# Fitting a minibinder to RadC

This site on the DNA repair protein RadC, from Eubacteriales, mixes hydrophobic side chains with charged ones, mostly along helices. The chemical problem is to cover the greasy surface without stranding a charge away from water or a partner.

Target sequence: MKVKDMENLERPREKMMFFGPKYLSDKELVAIILKSGTREKDVMMLSEEVTSHKNGGMKWLGSASVEELMKIQGLGCAKASVIVAAIELGRRVTVTKTVAHGNIQGLKQVIEIFMARLSKMKKEVFNIVMLDAKGNIIGIDEVSVGDLTSSIVHPRETFYSAVKKSASSIICVHNHPSGDPTPSDEDIDTTKKLAKAGKILGINLLDHVVIGDGKYFSMKEKGII

Starting binder: MSEEERKAELLMMTTAILFRMFLRRVANGEGTVEQSWDKFMRQLRILLRIFFGIGSPADDDDD

Folding the sequences together gives this model.
């Protein structure tokens, strides 16, 4: 290792190339994402402000909007958008890895992700997770928002994307804004129709999970499907 | 795409899936051609009722 190479190893990109991403601090990762600083703040100063922001730090960063990030001096629309895009891409990659095998452990990870997204929502939202034959997630669709509160989520609308993408299986997830995940009779009837359609089409319904406030109900675990 | 066009597209895609399953059963010698056709028709009737409300609840009870 040359003397010049040792000095360059303190730079985030060089550290990434030589040691890999696990050896970088949070601020060094953000510095790579931002690429450059401004006239007033170098990229490491900006990265420190992003990663150490307002007691929440990295947790806050995980949910920060472009507008919230732009309140940091030196972060304009372009730099803030790059950060938000990187976080969203990372979230999508993580969800894809979570359902690798369709086993109980993989389902628990899907439940944890949707608990974080849905447990506090004020409207009922119905999502489908589409899987290939190896159990990899090939897509997530939001099928309904609010307008189907007393009505059945239509099996037609649930399966539209799954059929178009040639999914091997699906997992359905929805929330109850009340915080109580106990399914209604309509939820159960809909689940049975979805399971029947799935069996016919060869697109298995692996589970239907209802998300409450820190609690969930799995139709599979309770023997309903 | 209109709602009616999406319904037509789904009907076309699902019918094609069921028909390919029928052809596969015939190619594999799984029962008679007539038995495989009857299964295709039952599956199609069930999906028509579940997805589009066509037919009666009695159509659901067969396989």
């Amino acid at each position: 290792m040359k003397v010049k190479d040792m000095e360059n190893l303190e730079r985030p990109r060089e550290k990434m190339m030589f040691f890999g991403p696990k050896y970088l601090s949070d601020k060094e990762l953000v510095a790579i994402i931002l690429k450059s600083g401004t006239r007033e703040k170098d990229v490491m100063m900006l990265s420190e402000e992003v990663t150490s922001h307002k007691n929440g730090g990295m947790k806050w960063l995980g949910s920060a909007s472009v507008e919230e990030l732009m309140k940091i001096q030196g972060l304009g629309c372009a730099k803030a958008s790059v950060i938000v895009a990187a976080i969203e891409l990372g979230r999508r990659v993580t969800v894809t890895k979570t359902v690798a095998h369709g086993n109980i452990q993989g389902l628990k990870q899907v439940i944890e992700i949707f608990m974080a997204r849905l447990s506090k929502m004020k409207k009922e939202v119905f999502n489908i997770v589409m899987l290939d034959a190896k159990g990899n997630i090939i897509g997530i669709d939001e099928v309904s928002v609010g307008d189907l509160t007393s009505s059945i989520v239509h099996p037609r609308e649930t399966f539209y994307s799954a059929v178009k993408k040639s999914a091997s299986s699906i997992i359905c997830v929805h929330n109850h804004p009340s915080g109580d995940p106990t399914p209604s009779d309509e939820d159960i009837d809909t689940t049975k129709k979805l399971a029947k359609a799935g069996k016919i089409l060869g697109i298995n319904l692996l589970d239907h999970v209802v998300i409450g406030d820190g609690k969930y109900f799995s139709m599979k675990e309770k023997g309903i499907i | 795409m209109s709602e009616e066009e999406r319904k037509a597209e789904l009907l076309m895609m699902t019918t094609a899936i069921l028909f390919r399953m029928f052809l596969r059963r015939v190619a594999n010698g799984e029962g008679t051609v007539e038995q495989s056709w009857d299964k295709f028709m039952r599956q199609l009737r069930i999906l028509l009722r579940i997805f589009f409300g066509i037919g009666s609840p009695a159509d659901d009870d067969d396989d």

All structures and outcomes here are computed by a predictive model, with nothing measured in the lab.

The binder has 63 residues, so any higher residue number belongs to the target. Its first helix lies along target R156, Y160, V163 and L201, and its second meets P155, F159 and the stretch from K196 to L201. Each mutant is built on the current lead, initially the starting binder, and compared with it.

## Mutant 1

How does M13L/I17L/L18F fare against the current lead?

Prediction: It fares far worse, with no reliable placement on the target. In the lead, M13 rests against Y160, V163 and K164, I17 meets L201, and L18 grazes I200. All three positions stay hydrophobic, so shape may matter.

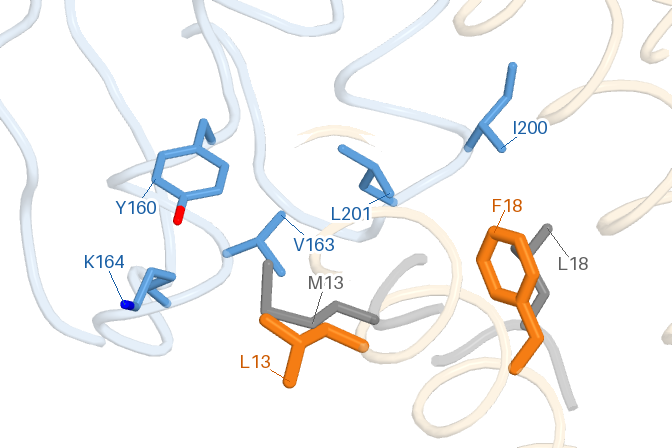
M13L and L18F near Y160, V163 and I200, with old side chains gray, new ones orange and target residues blue. These views use one predicted model apiece and draw its polar contacts as dashes; the text counts only contacts that most of the models share.

## Mutant 2

Does L10H/M13F/I46T/D60Q improve, impair or maintain binding?

Prediction: It likely impairs binding severely, and no dependable pose emerges. L10 covers R156, Y160 and V163 in the lead, while I46 covers K196 and I200. Polar replacements may spoil these nonpolar contacts, though the other mutations could contribute.

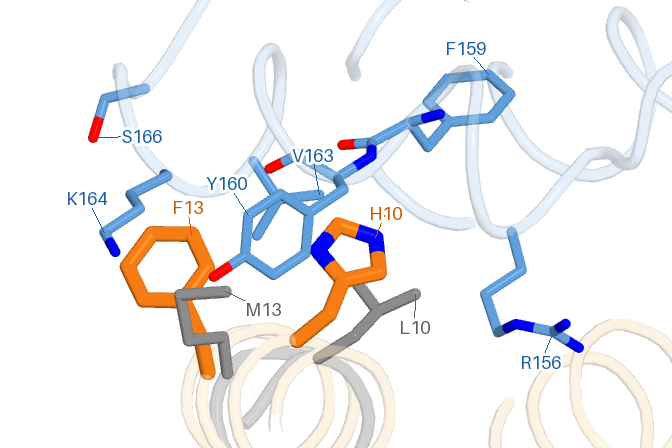
L10H and M13F, overlaid on the lead's pose near R156, Y160 and V163.

## Mutant 3

Is L18Q/F52Q beneficial, detrimental or neutral?

Prediction: Highly detrimental, leaving the pose uncertain. Glutamine replaces both the leucine skimming I200 and the ring lying against R156. Losing hydrophobic surface could disturb the interface or the binder's own fold.

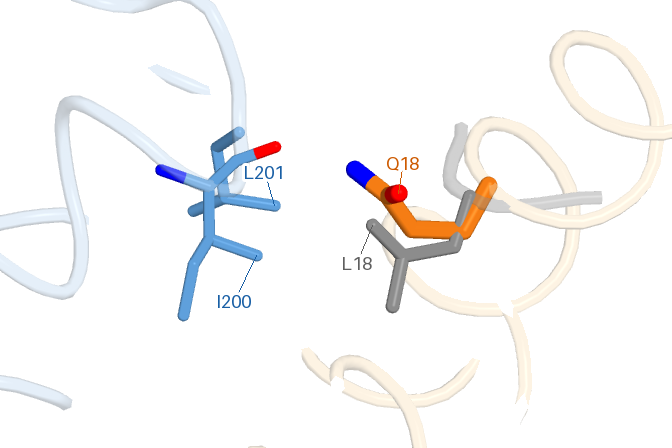
L18Q, overlaid on the lead's pose near I200 and L201.

## Mutant 4

Is R6N/M13F/L47F/D61E a stronger or weaker binder than the current lead?

Prediction: Much weaker, with no trustworthy pose. The arginine that pairs with target E157 is gone, and a ring may crowd the space L47 fills against A197, I200 and L201. Neither effect is isolated.

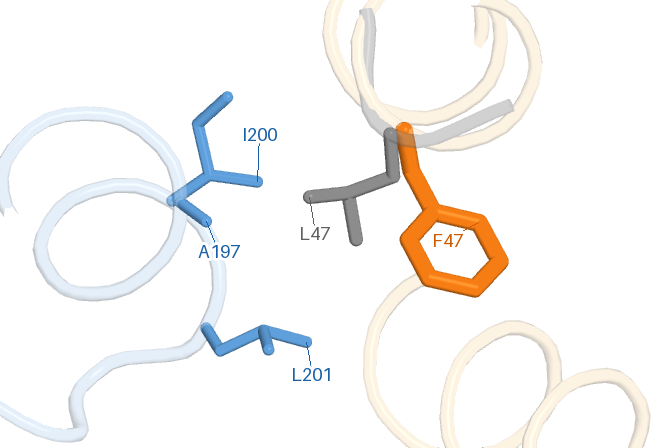
L47F, overlaid on the lead's pose near A197, I200 and L201.

## Mutant 5

Does M21Q/R49Y help, hurt or make no difference?

Prediction: It helps, and becomes the current lead. M21's contact with L201 gives way to a hydrogen bond from Q21's amide to the backbone of I200, and binder I17 now reaches V163. Position 49 makes no lasting target contact either way, but cannot be denied a share of the gain.

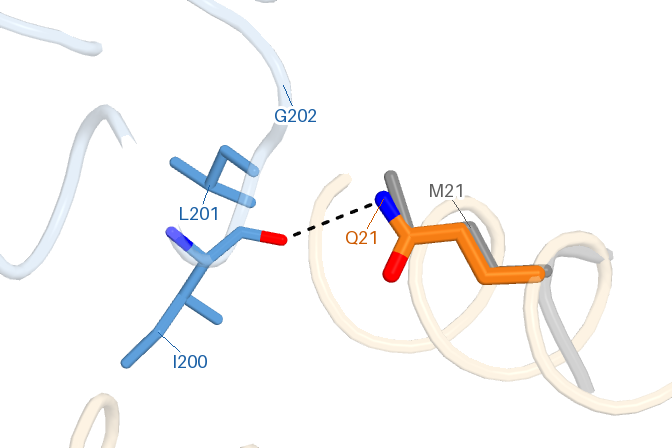
M21Q beside I200, L201 and G202.

## Mutant 6

How does Q43I/F52E/D62Y compare with the current lead?

Prediction: It fares far worse. Position 43 still meets I200, Y62 brushes K196, and E52 adds a salt bridge to R156. The contacts do not explain the drop, though an ion pair may be poor compensation for the lost ring.

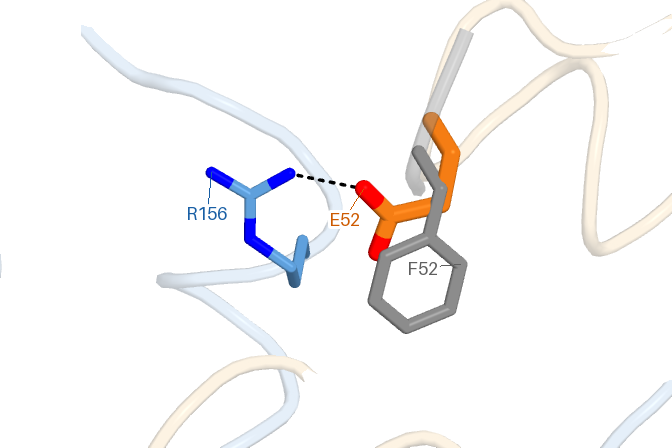
F52E beside R156.

## Mutant 7

Is binding improved, impaired or maintained by E9V/M13I/F51W?

Prediction: Likely much impaired. V9 still touches Y160 but loses glutamate's hydrogen bond to it and the salt bridge to K164. I13 keeps only V163, while W51 retains phenylalanine's contacts. Weaker engagement of Y160 and K164 is a plausible cause.

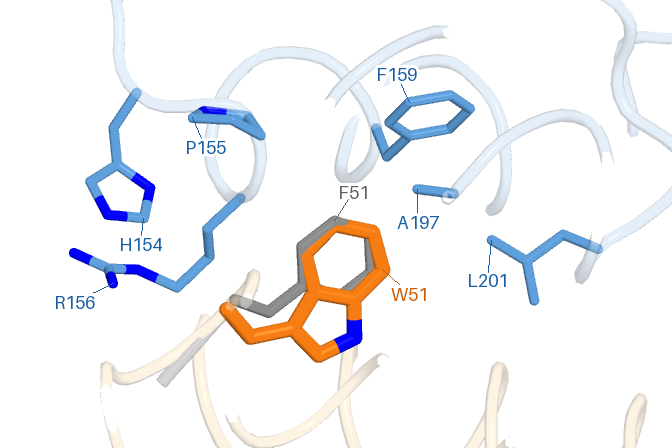
F51W among P155, R156, F159, A197 and L201.

## Mutant 8

Which label suits M1N/E3K/K7Y/F52R: beneficial, detrimental or neutral?

Prediction: Detrimental. Y7 removes one positive charge near target R156, but R52 introduces another and K3 forfeits E3's salt bridge to it. Binder F51 also loses A197, L201 and its backbone hydrogen bond to R156. Unfavorable charges may be loosening this region.

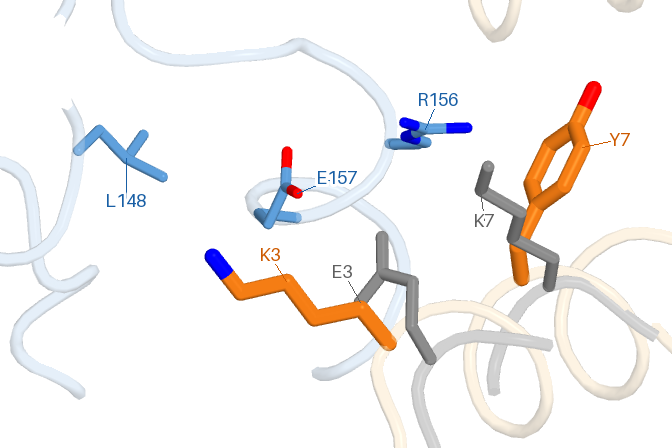
K7Y and E3K near L148, R156 and E157.

## Mutant 9

Does R6A/E9V bind more strongly or more weakly than the current lead?

Prediction: More weakly. The salt bridges to E157 and K164 disappear, along with the hydrogen bond to Y160. Binder L10 also slips off V163, and M13 off Y160, suggesting that the polar contacts help seat the first helix.

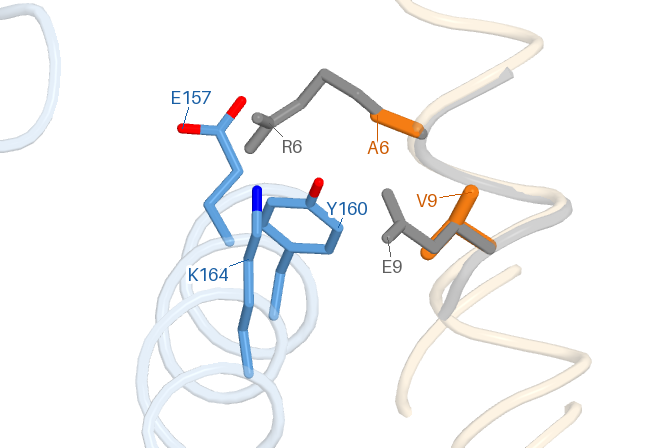
E9V and R6A near E157, Y160 and K164.

## Mutant 10

How would you rate M13Y/F51M/F52L: helps, hurts or neutral?

Prediction: It hurts badly. Y13 misses Y160, M51 gives up P155, A197 and the backbone hydrogen bond to R156, and binder T14 leaves L201. L52 still meets R156. Methionine may fill position 51's niche less fully than a ring.

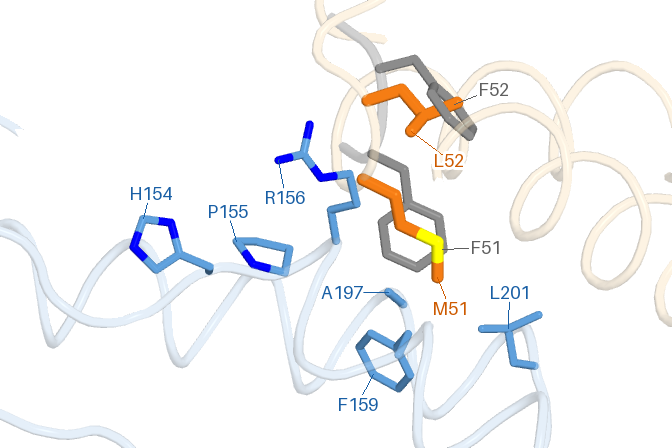
F51M and F52L near P155, R156, F159 and L201.

## Mutant 11

How does L18F/Q21Y/F51H fare against the target?

Prediction: Far worse than the current lead, with no credible pose. Histidine puts a smaller, polar ring into F51's largely hydrophobic surroundings, a plausible liability. Larger side chains near I200 could also interfere.

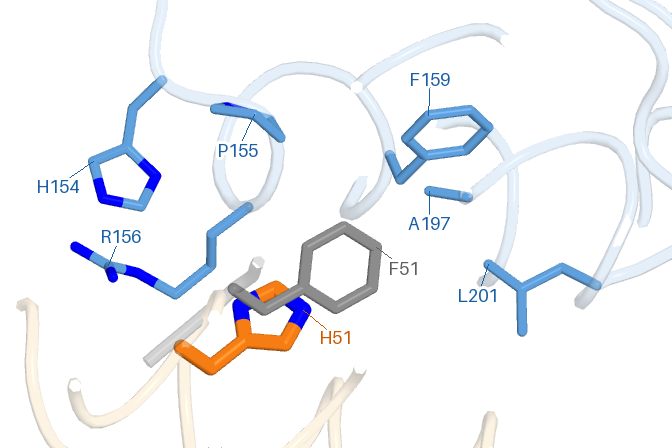
F51H, overlaid on the lead's pose near P155, F159 and L201.

## Mutant 12

Will E9D/E34Q/L44R/D60L improve, impair or maintain binding?

Prediction: It likely improves binding, and becomes the current lead. The shorter D9 preserves glutamate's bonds to Y160 and K164. Position 60, previously unengaged, gains a backbone hydrogen bond with K196, while 34 and 44 stay off the interface. No single mutation can claim the gain.

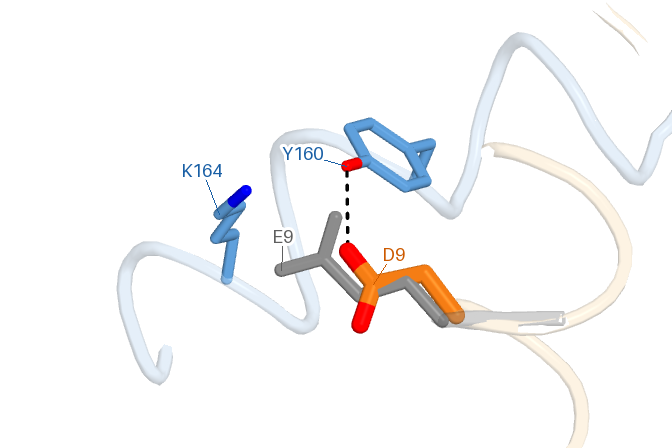
E9D beside Y160 and K164.

## Mutant 13

Would you call I17F/F51W beneficial, detrimental or neutral?

Prediction: Detrimental. F17 still meets L201, and W51 keeps its neighbors while adding a backbone hydrogen bond with H154. However, binder Q21 loses its bond to I200. The extra bulk may shift the fit.

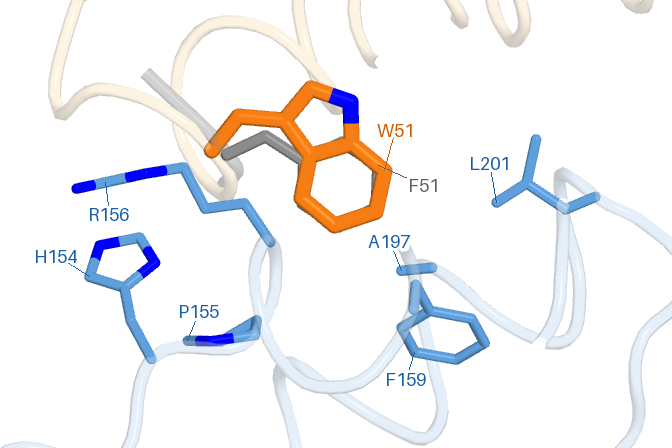
F51W near H154, P155, R156 and F159.

## Mutant 14

Is L11D/S36L/D62L stronger or weaker than the current lead?

Prediction: Stronger, so it takes over as the lead. None of these positions steadily touches the target, before or after. Binder L10 even loses V163, and F51 its backbone hydrogen bond to R156, so the contacts leave this gain unexplained.

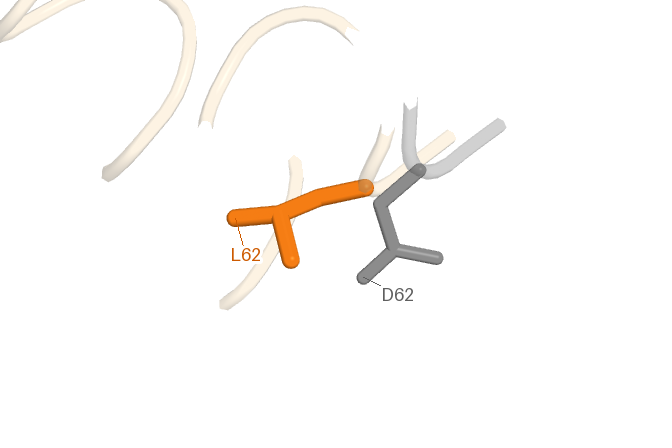
D62L, with no target residue close enough to draw.

## Mutant 15

Does D11L/T14I/Q21M/L60D help, hurt or change nothing?

Prediction: It hurts. I14 keeps threonine's contact with L201, M21 trades the I200 hydrogen bond for L201, and binder I17 leaves V163. The backbone bond with K196 moves from position 60 to 61. The contacts lost in mutant 14 return, so they evidently do not ensure a better prediction.

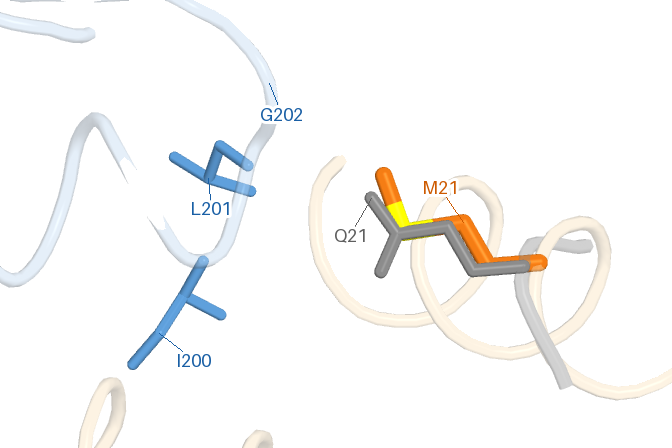
Q21M beside I200, L201 and G202.

## Mutant 16

How does Q43E/L48H/D59L measure up to the current lead?

Prediction: It fares about equally, and is not carried forward. E43 meets I200 as glutamine does, while 48 and 59 remain off the interface. New contacts from binder L60 to K193 and L62 to K196 bring no clear benefit.

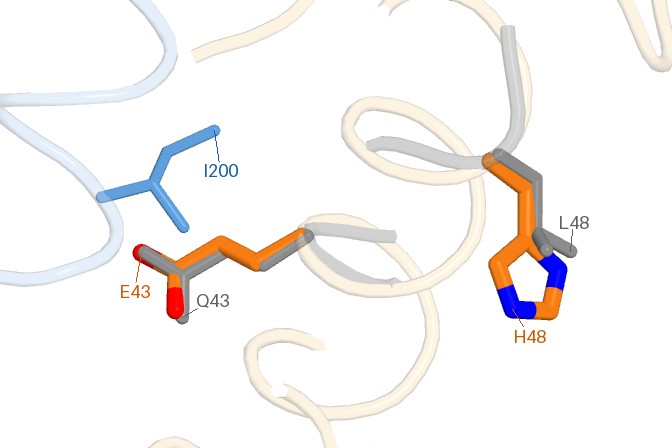
Q43E and L48H, with target I200.

## Mutant 17

Does R6Q/L60M improve, impair or maintain binding?

Prediction: It likely maintains binding, and the lead stays. Q6 keeps Y160 but loses the E157 salt bridge. M60 lies against K193 and K196, and binder D63 pairs with K196. Either R6's bridge is dispensable or gains elsewhere offset its loss.

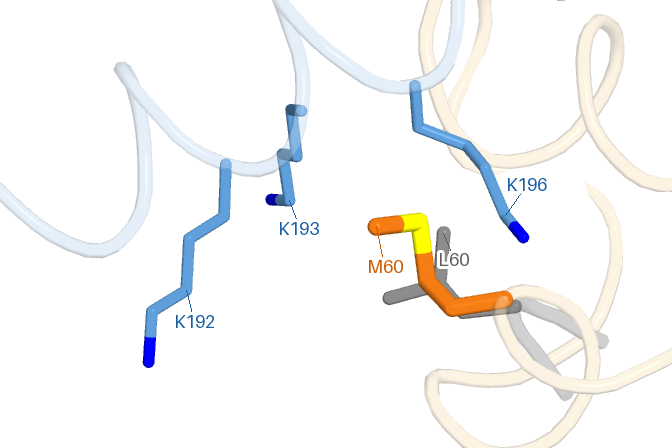
L60M near K192, K193 and K196.

## Mutant 18

Is D9E/Q21M best labelled beneficial, detrimental or neutral?

Prediction: Neutral, so the lead stays. Either acid at position 9 bonds to Y160 and K164. M21 again swaps the I200 hydrogen bond for contact with L201, suggesting that this bond is not essential and that Q21M alone may not explain mutant 15.

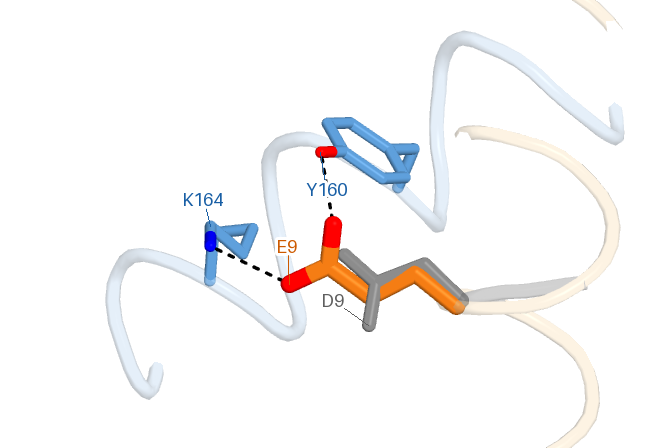
D9E beside Y160 and K164.

## The resulting design

The best design is mutant 14, which carries E9D, L11D, M21Q, E34Q, S36L, L44R, R49Y, D60L and D62L. It is predicted to bind far better than the starting binder, with a confidently modelled interface.

Final binder: MSEEERKADLDMMTTAILFRQFLRRVANGEGTVQQLWDKFMRQRRILLYIFFGIGSPADLDLD

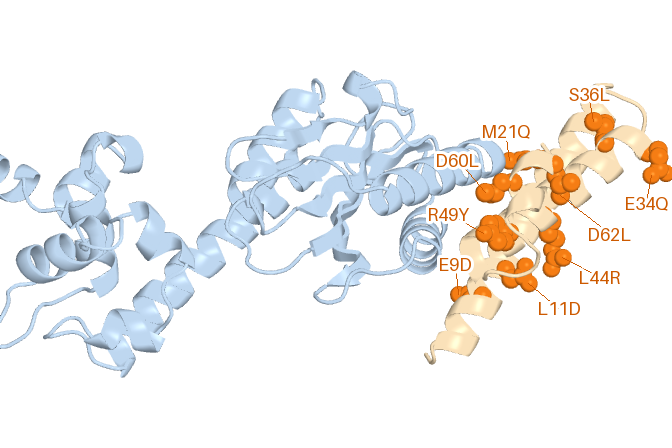
The final complex, with the target pale blue, the binder pale orange and side chains that differ from the start as orange spheres.

## What this target wants

The predictions favor a closely fitted hydrophobic center. Binder F51 sits among target P155, R156, F159, A197 and L201, with F52 against R156 and M13 across Y160, V163 and K164. Aliphatic L10, I17, I46, L47 and I50 complete the surface.

At the edge, they favor an acid at binder position 9, either aspartate or glutamate, to engage Y160 and K164. E3 supplies a negative partner for R156. There appears to be latitude at position 6 (arginine or glutamine), 21 (glutamine or methionine), 43 (glutamine or glutamate) and 60 (leucine or methionine).

They disfavor replacing M13, F51 or F52, removing the acid at 9, and placing positive charges at 3 and 52, near R156. Each of these changes comes bundled with others, so the evidence lies in the pattern, and an added hydrogen bond or salt bridge is no guarantee of better predicted binding.